Client: The target is a DUF6941 family protein from Nocardia.

Target sequence: MNFSVLMLADHATVERGLLYVHGGGVNAIMRTEFPSPMGVMLAAAITVPIESLDKAIDFELSMRAVDGEDSIFQIGGELVTGVKEGRERLPFGSPFVVDLRTAPVPKPGSYVLEARAGEVTQLVYFTASEVQPDDAP

Starting minibinder: MAKFTLAEAEALAESFARANGDVSIIDMEWEEDGDTRRLIVEFEPQPDDDDDDDDYYFYLTLWVNRF

Backbone model:
Amino acid sequence: MNFSVLMLADHATVERGLLYVHGGGVNAIMRTEFPSPMGVMLAAAITVPIESLDKAIDFELSMRAVDGEDSIFQIGGELVTGVKEGRERLPFGSPFVVDLRTAPVPKPGSYVLEARAGEVTQLVYFTASEVQPDDAP
Amino acid sequence: MAKFTLAEAEALAESFARANGDVSIIDMEWEEDGDTRRLIVEFEPQPDDDDDDDDYYFYLTLWVNRF
């Protein structure tokens, strides 16, 4: 089991089992004040092996400042992926999206999101910078 | 950091449903245990639109917590 996709994006959805991503690969946000909404979404796809089909897979997502000790937020759940009865059972990617646009970013700094699916963990980093109102786009 | 509110948790669950193929929320339970606050949400793929659905399904139980 592994993350075949894990990135921040301006927007993402899953439609018809496909992952649609706008503005993928976000690694920096710029704001005139803090705390500020994060303003991005997490796009993910997990490769689910045959032995894990129809079984609960634990998922957790947490965010912290790189130099901090405590999580700013945690989101978790259980994912069950399978195929309809009578269909061939093959490993495949299970896409999903987490809307982090309203998640709080408390201050400027470097941040890490830790995504765990079962026993696999992957990290996504971003920076938050304070900009002056005259310099904001 | 402000504590996570029920309204914020519900908004995340609804946004998750819309972003992930319009799955339906079929259950919500708010849980408080010490300093931990969670909204436990059960999602189910929307039934009924098409006999020729995808070859797969998923269910997600989501909890959201902030410390």
């Amino acid at each position: 089991m592994n993350f075949s996709v894990l990135m921040l994006a301006d927007h993402a959805t899953v439609e018809r089992g496909l992952l649609y991503v706008h503005g993928g690969g976000v690694n920096a946000i710029m704001r005139t004040e803090f705390p500020s909404p994060m303003g991005v979404m997490l796009a993910a796809a997990i490769t689910v092996p045959i032995e894990s089909l129809d079984k609960a897979i634990d998922f957790e997502l947490s965010m912290r400042a790189v130099d901090g000790e405590d999580s700013i937020f945690q989101i978790g759940g259980e994912l069950v992926t399978g195929v309809k009865e009578g269909r061939e059972r093959l490993p495949f990617g299970s896409p999903f999206v987490v809307d982090l646009r309203t998640a709080p970013v408390p201050k400027p700094g470097s941040y890490v999101l830790e995504a765990r699916a079962g026993e696999v963990t992957q990290l996504v980093y971003f920076t938050a910078s304070e900009v002056q109102p005259d310099d904001a786009p | 950091m402000a504590k996570f509110t029920l309204a914020e948790a519900e908004a995340l669950a609804e946004s998750f449903a819309r972003a992930n193929g319009d799955v339906s929320i079929i259950d919500m339970e708010w849980e408080e245990d010490g300093d931990t606050r969670r909204l436990i949400v059960e999602f189910e793929p929307q039934p009924d639109d098409d006999d020729d659905d995808d070859d797969y399904y998923f269910y997600l139980t989501l909890w959201v917590n902030r410390f």

Consultant: All structures and outcomes here are computed predictions, untested by experiment.

Client: Would Y59G+L60V make the binder better or worse?

Consultant: Neither, by prediction, so the baseline stays. Binder G59 keeps the backbone hydrogen bond to target V80, which needs no side chain, and V60 still rests against target L79.

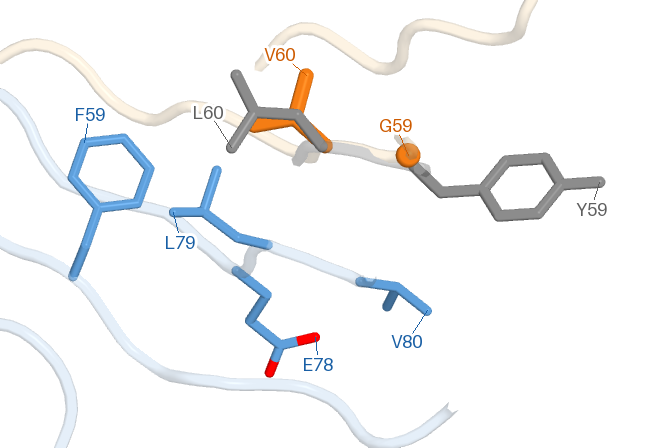
Y59G+L60V near target F59, E78, L79 and V80, with old side chains gray, new ones orange and target residues blue. Here and below, any dashes link polar atoms that lie close in one sampled model; only those that persist from model to model count as bonds in the text.

Client: How would a mutant carrying L12I+F58P fare?

Consultant: Likely on par with the baseline, which stands. Binder L12 only grazes the target, so there seems little to lose. P58 gives up packing against target L79 with no evident net cost.

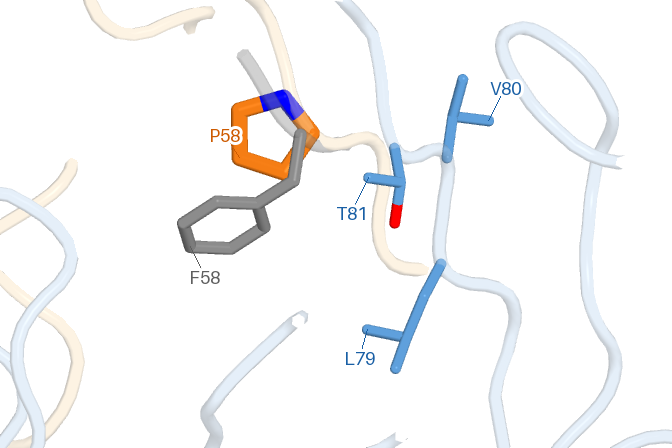
F58P beside target L79, V80 and T81.

Client: What happens to predicted affinity with L12I+Y57V?

Consultant: It rises, and both mutations are kept. Binder residue 57 trades contacts with target D54, V80 and G82 for packing against S94, while binder Y56 takes over the backbone bond to G82. I12 merely brushes target I75. Valine's preference for strands may help, though neither mutation is isolated.

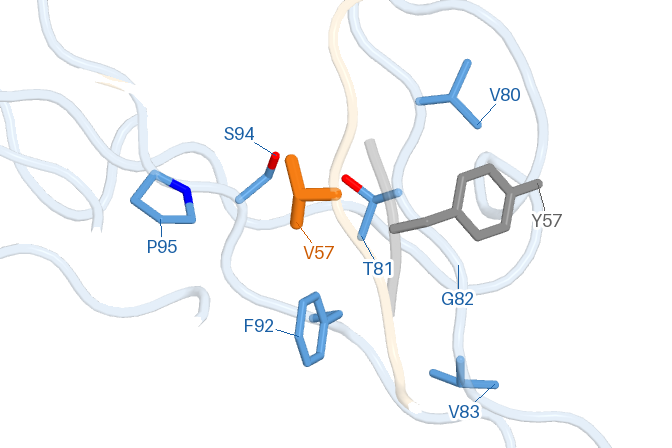
Y57V near target V80, G82 and S94.

Client: Would G21L+D53E+F67Y help or hurt?

Consultant: It is predicted to hurt greatly, leaving no reliable pose. Binder D53 and F67 hardly meet the target, whereas G21 bonds to the backbone of target V14. That loop may need glycine's flexibility, but the three effects cannot be separated.

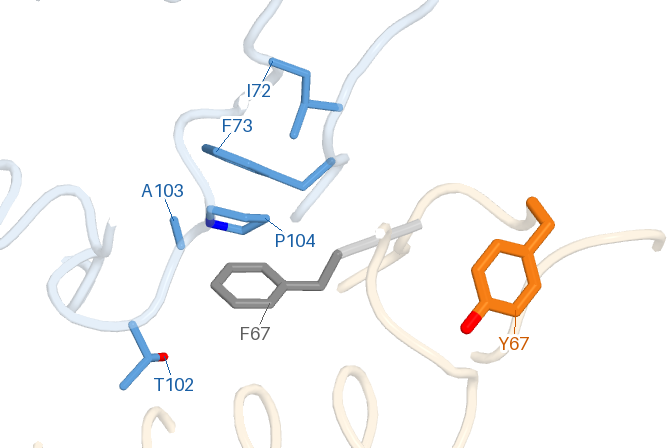
F67Y, overlaid on the earlier pose, near target I72, F73 and P104.

Client: How would L62N compare with the baseline?

Consultant: Likely worse. This binder strand residue stops packing against target I75 and instead makes a backbone bond to G76. A polar amide is presumably a poor substitute for leucine against isoleucine.

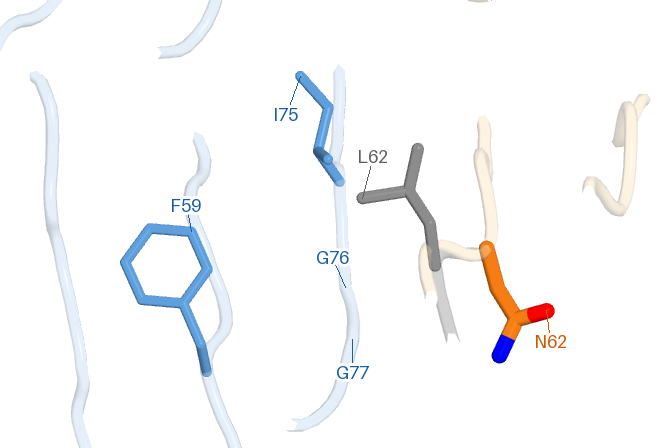
L62N near target F59, I75 and G76.

Client: How does F58R change predicted affinity?

Consultant: It goes up, making this the baseline. The binder strand keeps its backbone bond to target V80 but loses the ring's packing there. The contacts don't explain the gain.

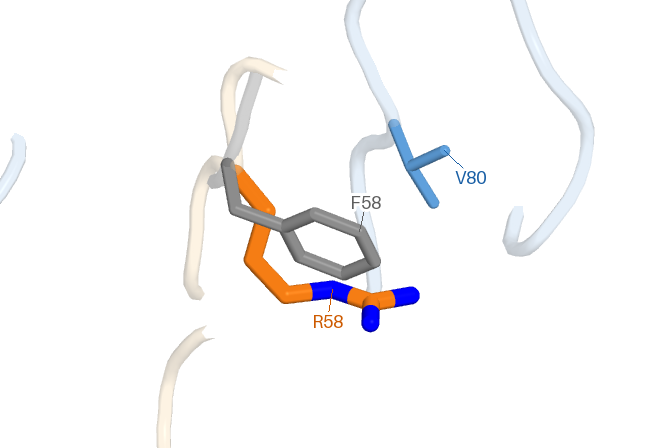
F58R beside target V80.

Client: Would binding be better or worse with Y59K?

Consultant: Worse, as modelled. By now binder Y59 lies against target L79 and F96 and hydrogen-bonds to the P95 backbone; lysine only skims target E78. Tyrosine lacks those contacts in the starting design, which may explain why glycine is tolerated there.

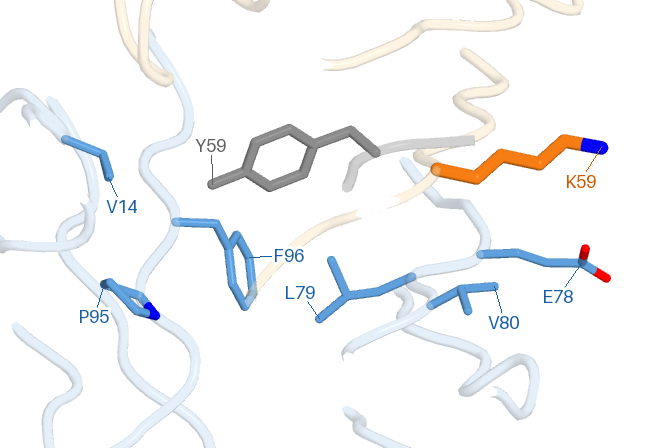
Y59K near target E78, L79, P95 and F96.

Client: Were the binder to carry A19P+N65Q, how would it do?

Consultant: Likely far worse, with no dependable pose. Binder A19 and N65 make backbone bonds to target V14 and Q74 respectively. Proline lacks an amide hydrogen and could distort the helix at 19, although N65Q may contribute.

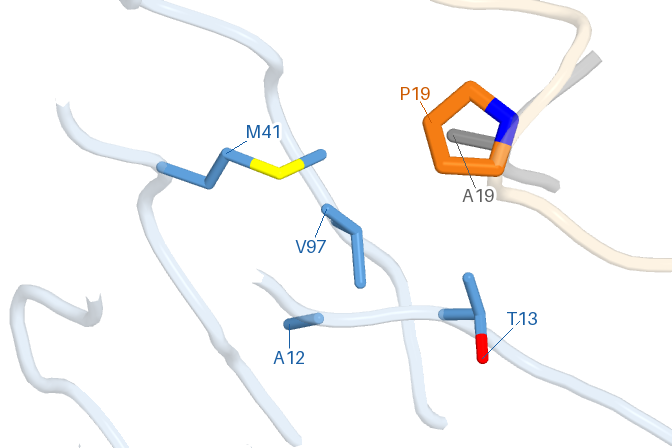
A19P near target A12, T13, M41 and V97.

Client: Describe the predicted affinity after F4M+S15N+N65P.

Consultant: It improves, and all three carry forward. The pose shifts, and binder loop residue 4, previously without a stable contact, bonds to the target I72 backbone and nestles against F73. N15 still touches target D99 without serine's hydrogen bond, and P65 loses the bond to target Q74. The new anchor may outweigh these losses.

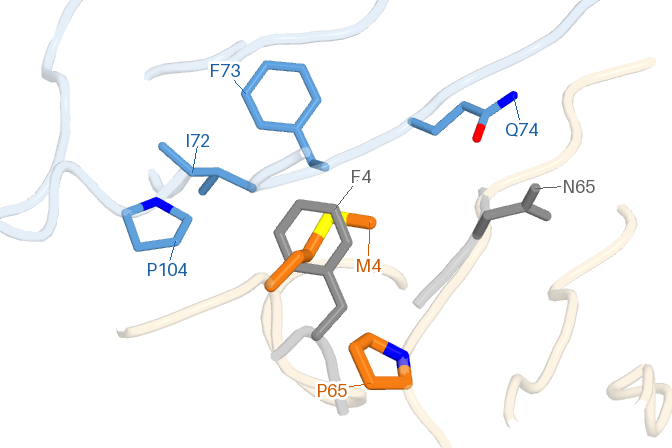
F4M and N65P near target I72, F73, Q74 and P104.

Client: Would E8Q+D54L weaken binding or strengthen it?

Consultant: Strengthen it, by prediction, so both join the baseline. On the binder helix, Q8 stays against target P104 and adds a hydrogen bond to the T102 backbone, plausibly because glutamine can donate one where glutamate cannot. Binder loop residue 54 moves from target K84 to R16. Either mutation could be responsible.

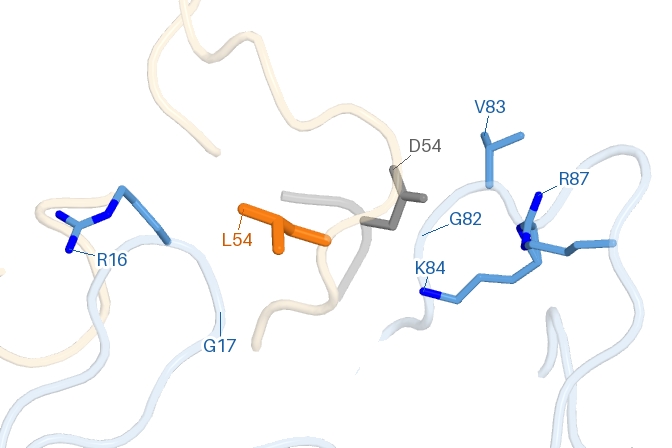
D54L near target R16, G17 and K84.

Client: How would a K3A mutant fare?

Consultant: Likely far worse than the baseline. Binder K3 forms a salt bridge with target D70 and lies along I72. Alanine has neither the charge nor the reach, and binder M4 also loses its backbone bond, suggesting that lysine secures the N-terminal loop.

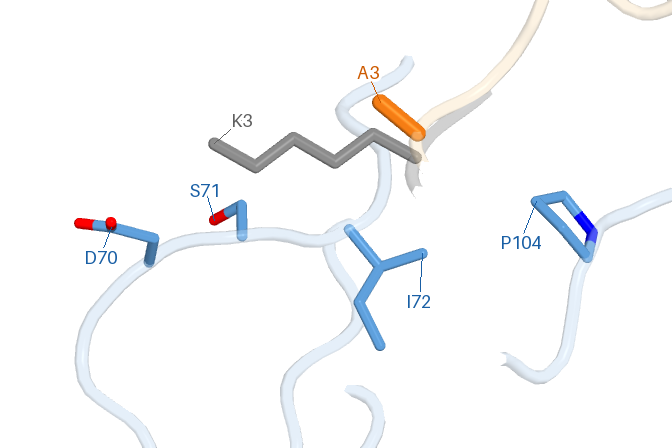
K3A near target D70, I72 and P104.

Client: What does N15R+L60H do to predicted affinity?

Consultant: It falls sharply, and the binder repositions. R15 gains a hydrogen bond to target T102, but H60 loses leucine's packing against target I75, and several N-terminal contacts go. A polar ring may suit that hydrophobic spot poorly, though R15 could share the blame.

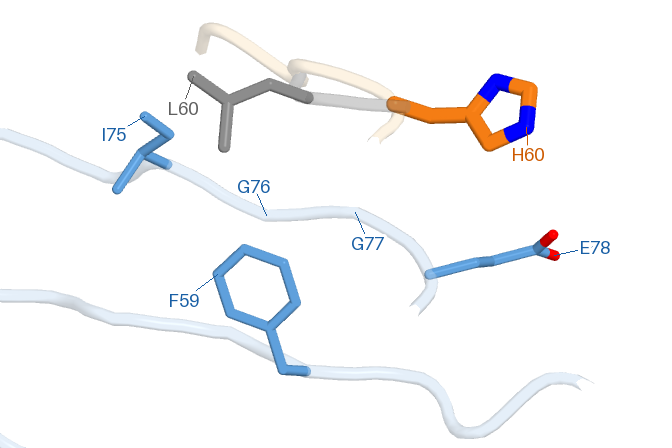
L60H near target I75, G76, G77 and E78.

Client: Would K3Y+A19T+V57K be better or worse?

Consultant: Much worse, by prediction. Y3 forfeits the salt bridge to target D70, and K57 abandons valine's current partners, target F59 and F96. T19 keeps its backbone bond to target V14, so the other two look the likelier causes.

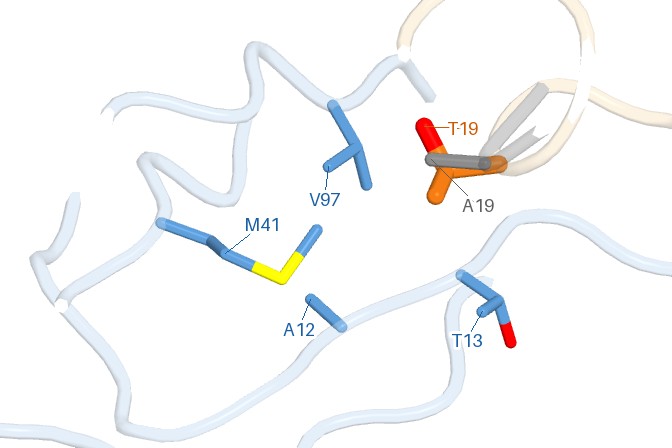
A19T near target T13, M41 and V97.

Client: How would W63V stand against the baseline?

Consultant: Likely level, so it isn't adopted. Valine loses packing against target I75 and G76 but retains both the backbone bond and packing with Q74. The large ring appears dispensable.

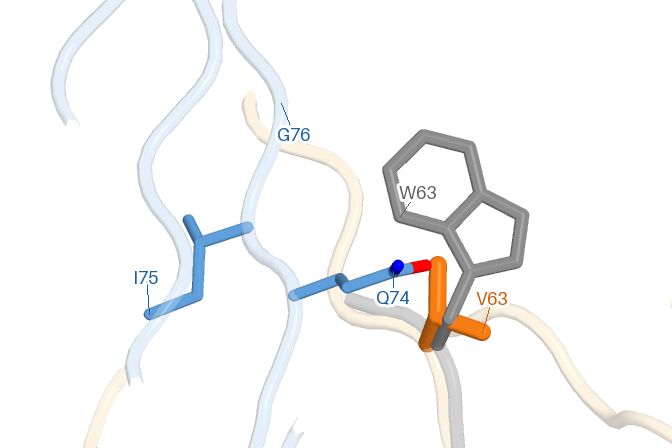
W63V beside target Q74, I75 and G76.

Client: And predicted affinity with L54I?

Consultant: It holds steady, and leucine stays. This binder loop residue exchanges contact with target R16 for a backbone bond to G82, apparently an even trade.

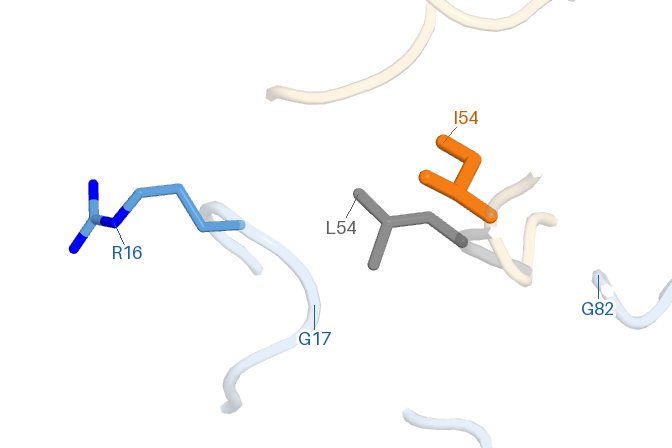
L54I near target R16, G17 and G82.

Client: Would L62H improve binding or impair it?

Consultant: The prediction is severe impairment. Histidine loses the packing against target I75 and only grazes the surrounding strand. Together with L62N, this suggests that binder position 62 needs a nonpolar side chain.

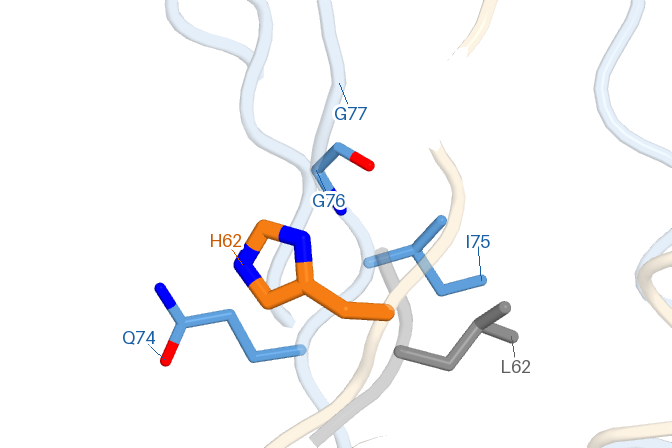
L62H near target Q74, I75, G76 and G77.

Client: How would the binder do with N15S+V57S?

Consultant: Likely far worse. S15 regains its hydrogen bond to target D99, but S57 leaves target F59 and F96 for a backbone bond to G82, and the pose changes. Since earlier baselines carry S15, I suspect the lost hydrophobic packing at 57.

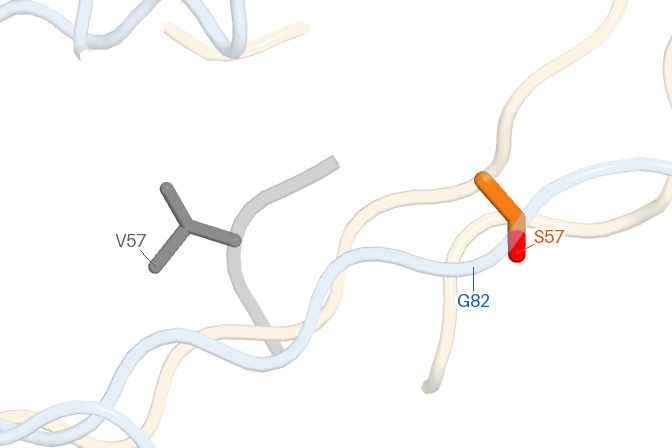
V57S beside target G82, with the old binder overlaid on the new pose.

Client: How does predicted affinity respond to T61V?

Consultant: It drops. The backbone bond to target G76 survives, but binder V57 loses target F96 and binder L60 loses target I75. The cost may therefore be indirect, despite new contacts with target E78.

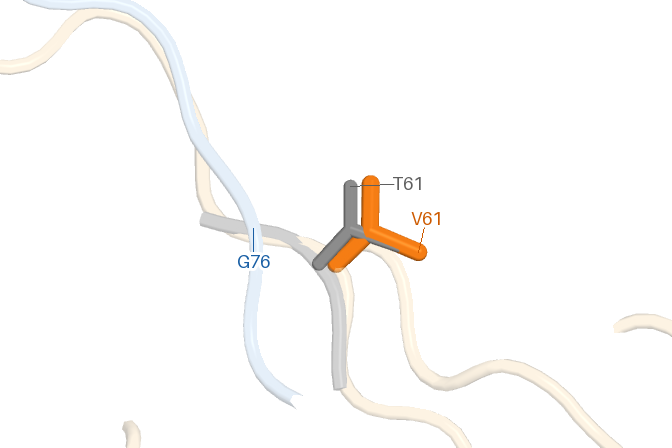
T61V beside target G76.

Client: Would A11V+L60F make it better or worse?

Consultant: Far worse, as computed. V11 makes no lasting contact, while F60 leaves target I75 for L79 and F96. The binder shifts and sheds N-terminal contacts. Phenylalanine may be too bulky here, though its effect isn't isolated.

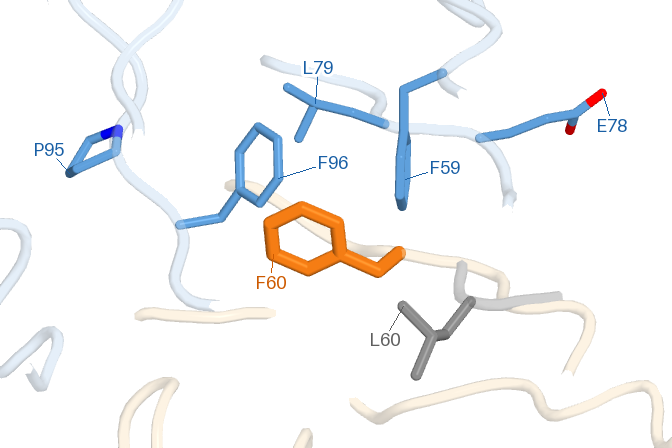
L60F near target L79 and F96, with the old binder overlaid on the new pose.

Client: Which design is best overall?

Consultant: The one carrying F4M+E8Q+L12I+S15N+D54L+Y57V+F58R+N65P. It is predicted to bind far better than the start, with a confidently modelled interface.

Final sequence: MAKMTLAQAEAIAENFARANGDVSIIDMEWEEDGDTRRLIVEFEPQPDDDDDDLDYVRYLTLWVPRF

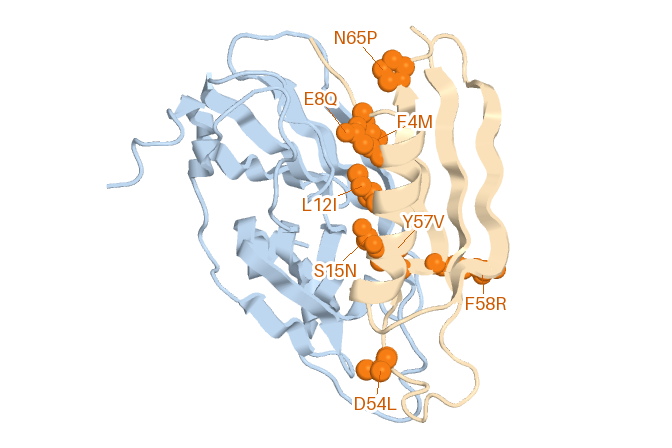
The final complex, with the target pale blue, the binder pale orange and side chains that differ from the start as orange spheres.

Client: What does this target want from a binder?

Consultant: The predictions favor a binder strand, residues 56 to 63, pairing backbone to backbone with target Q74, G76, E78 and V80. Its aliphatic side chains cover hydrophobic residues: V57 against target F59 and F96, and L60 and L62 against target I75. Threonine is preferred to valine at 61, and arginine to phenylalanine at 58, while 54 and 63 allow some variation.

They also favor an N-terminal anchor, with binder K3 pairing its charge with target D70 and M4 meeting target I72 and F73. Binder Q8 bonds to target T102, F16 covers target V97 and V98, and the small A19 and G21 bond to target V14.

The clearest things to avoid are losing binder K3, polar residues at 62 and lysine at 59. Combined mutants also argue, less certainly, against polar residues at 57, rings at 60, proline at 19 and bulk at 21.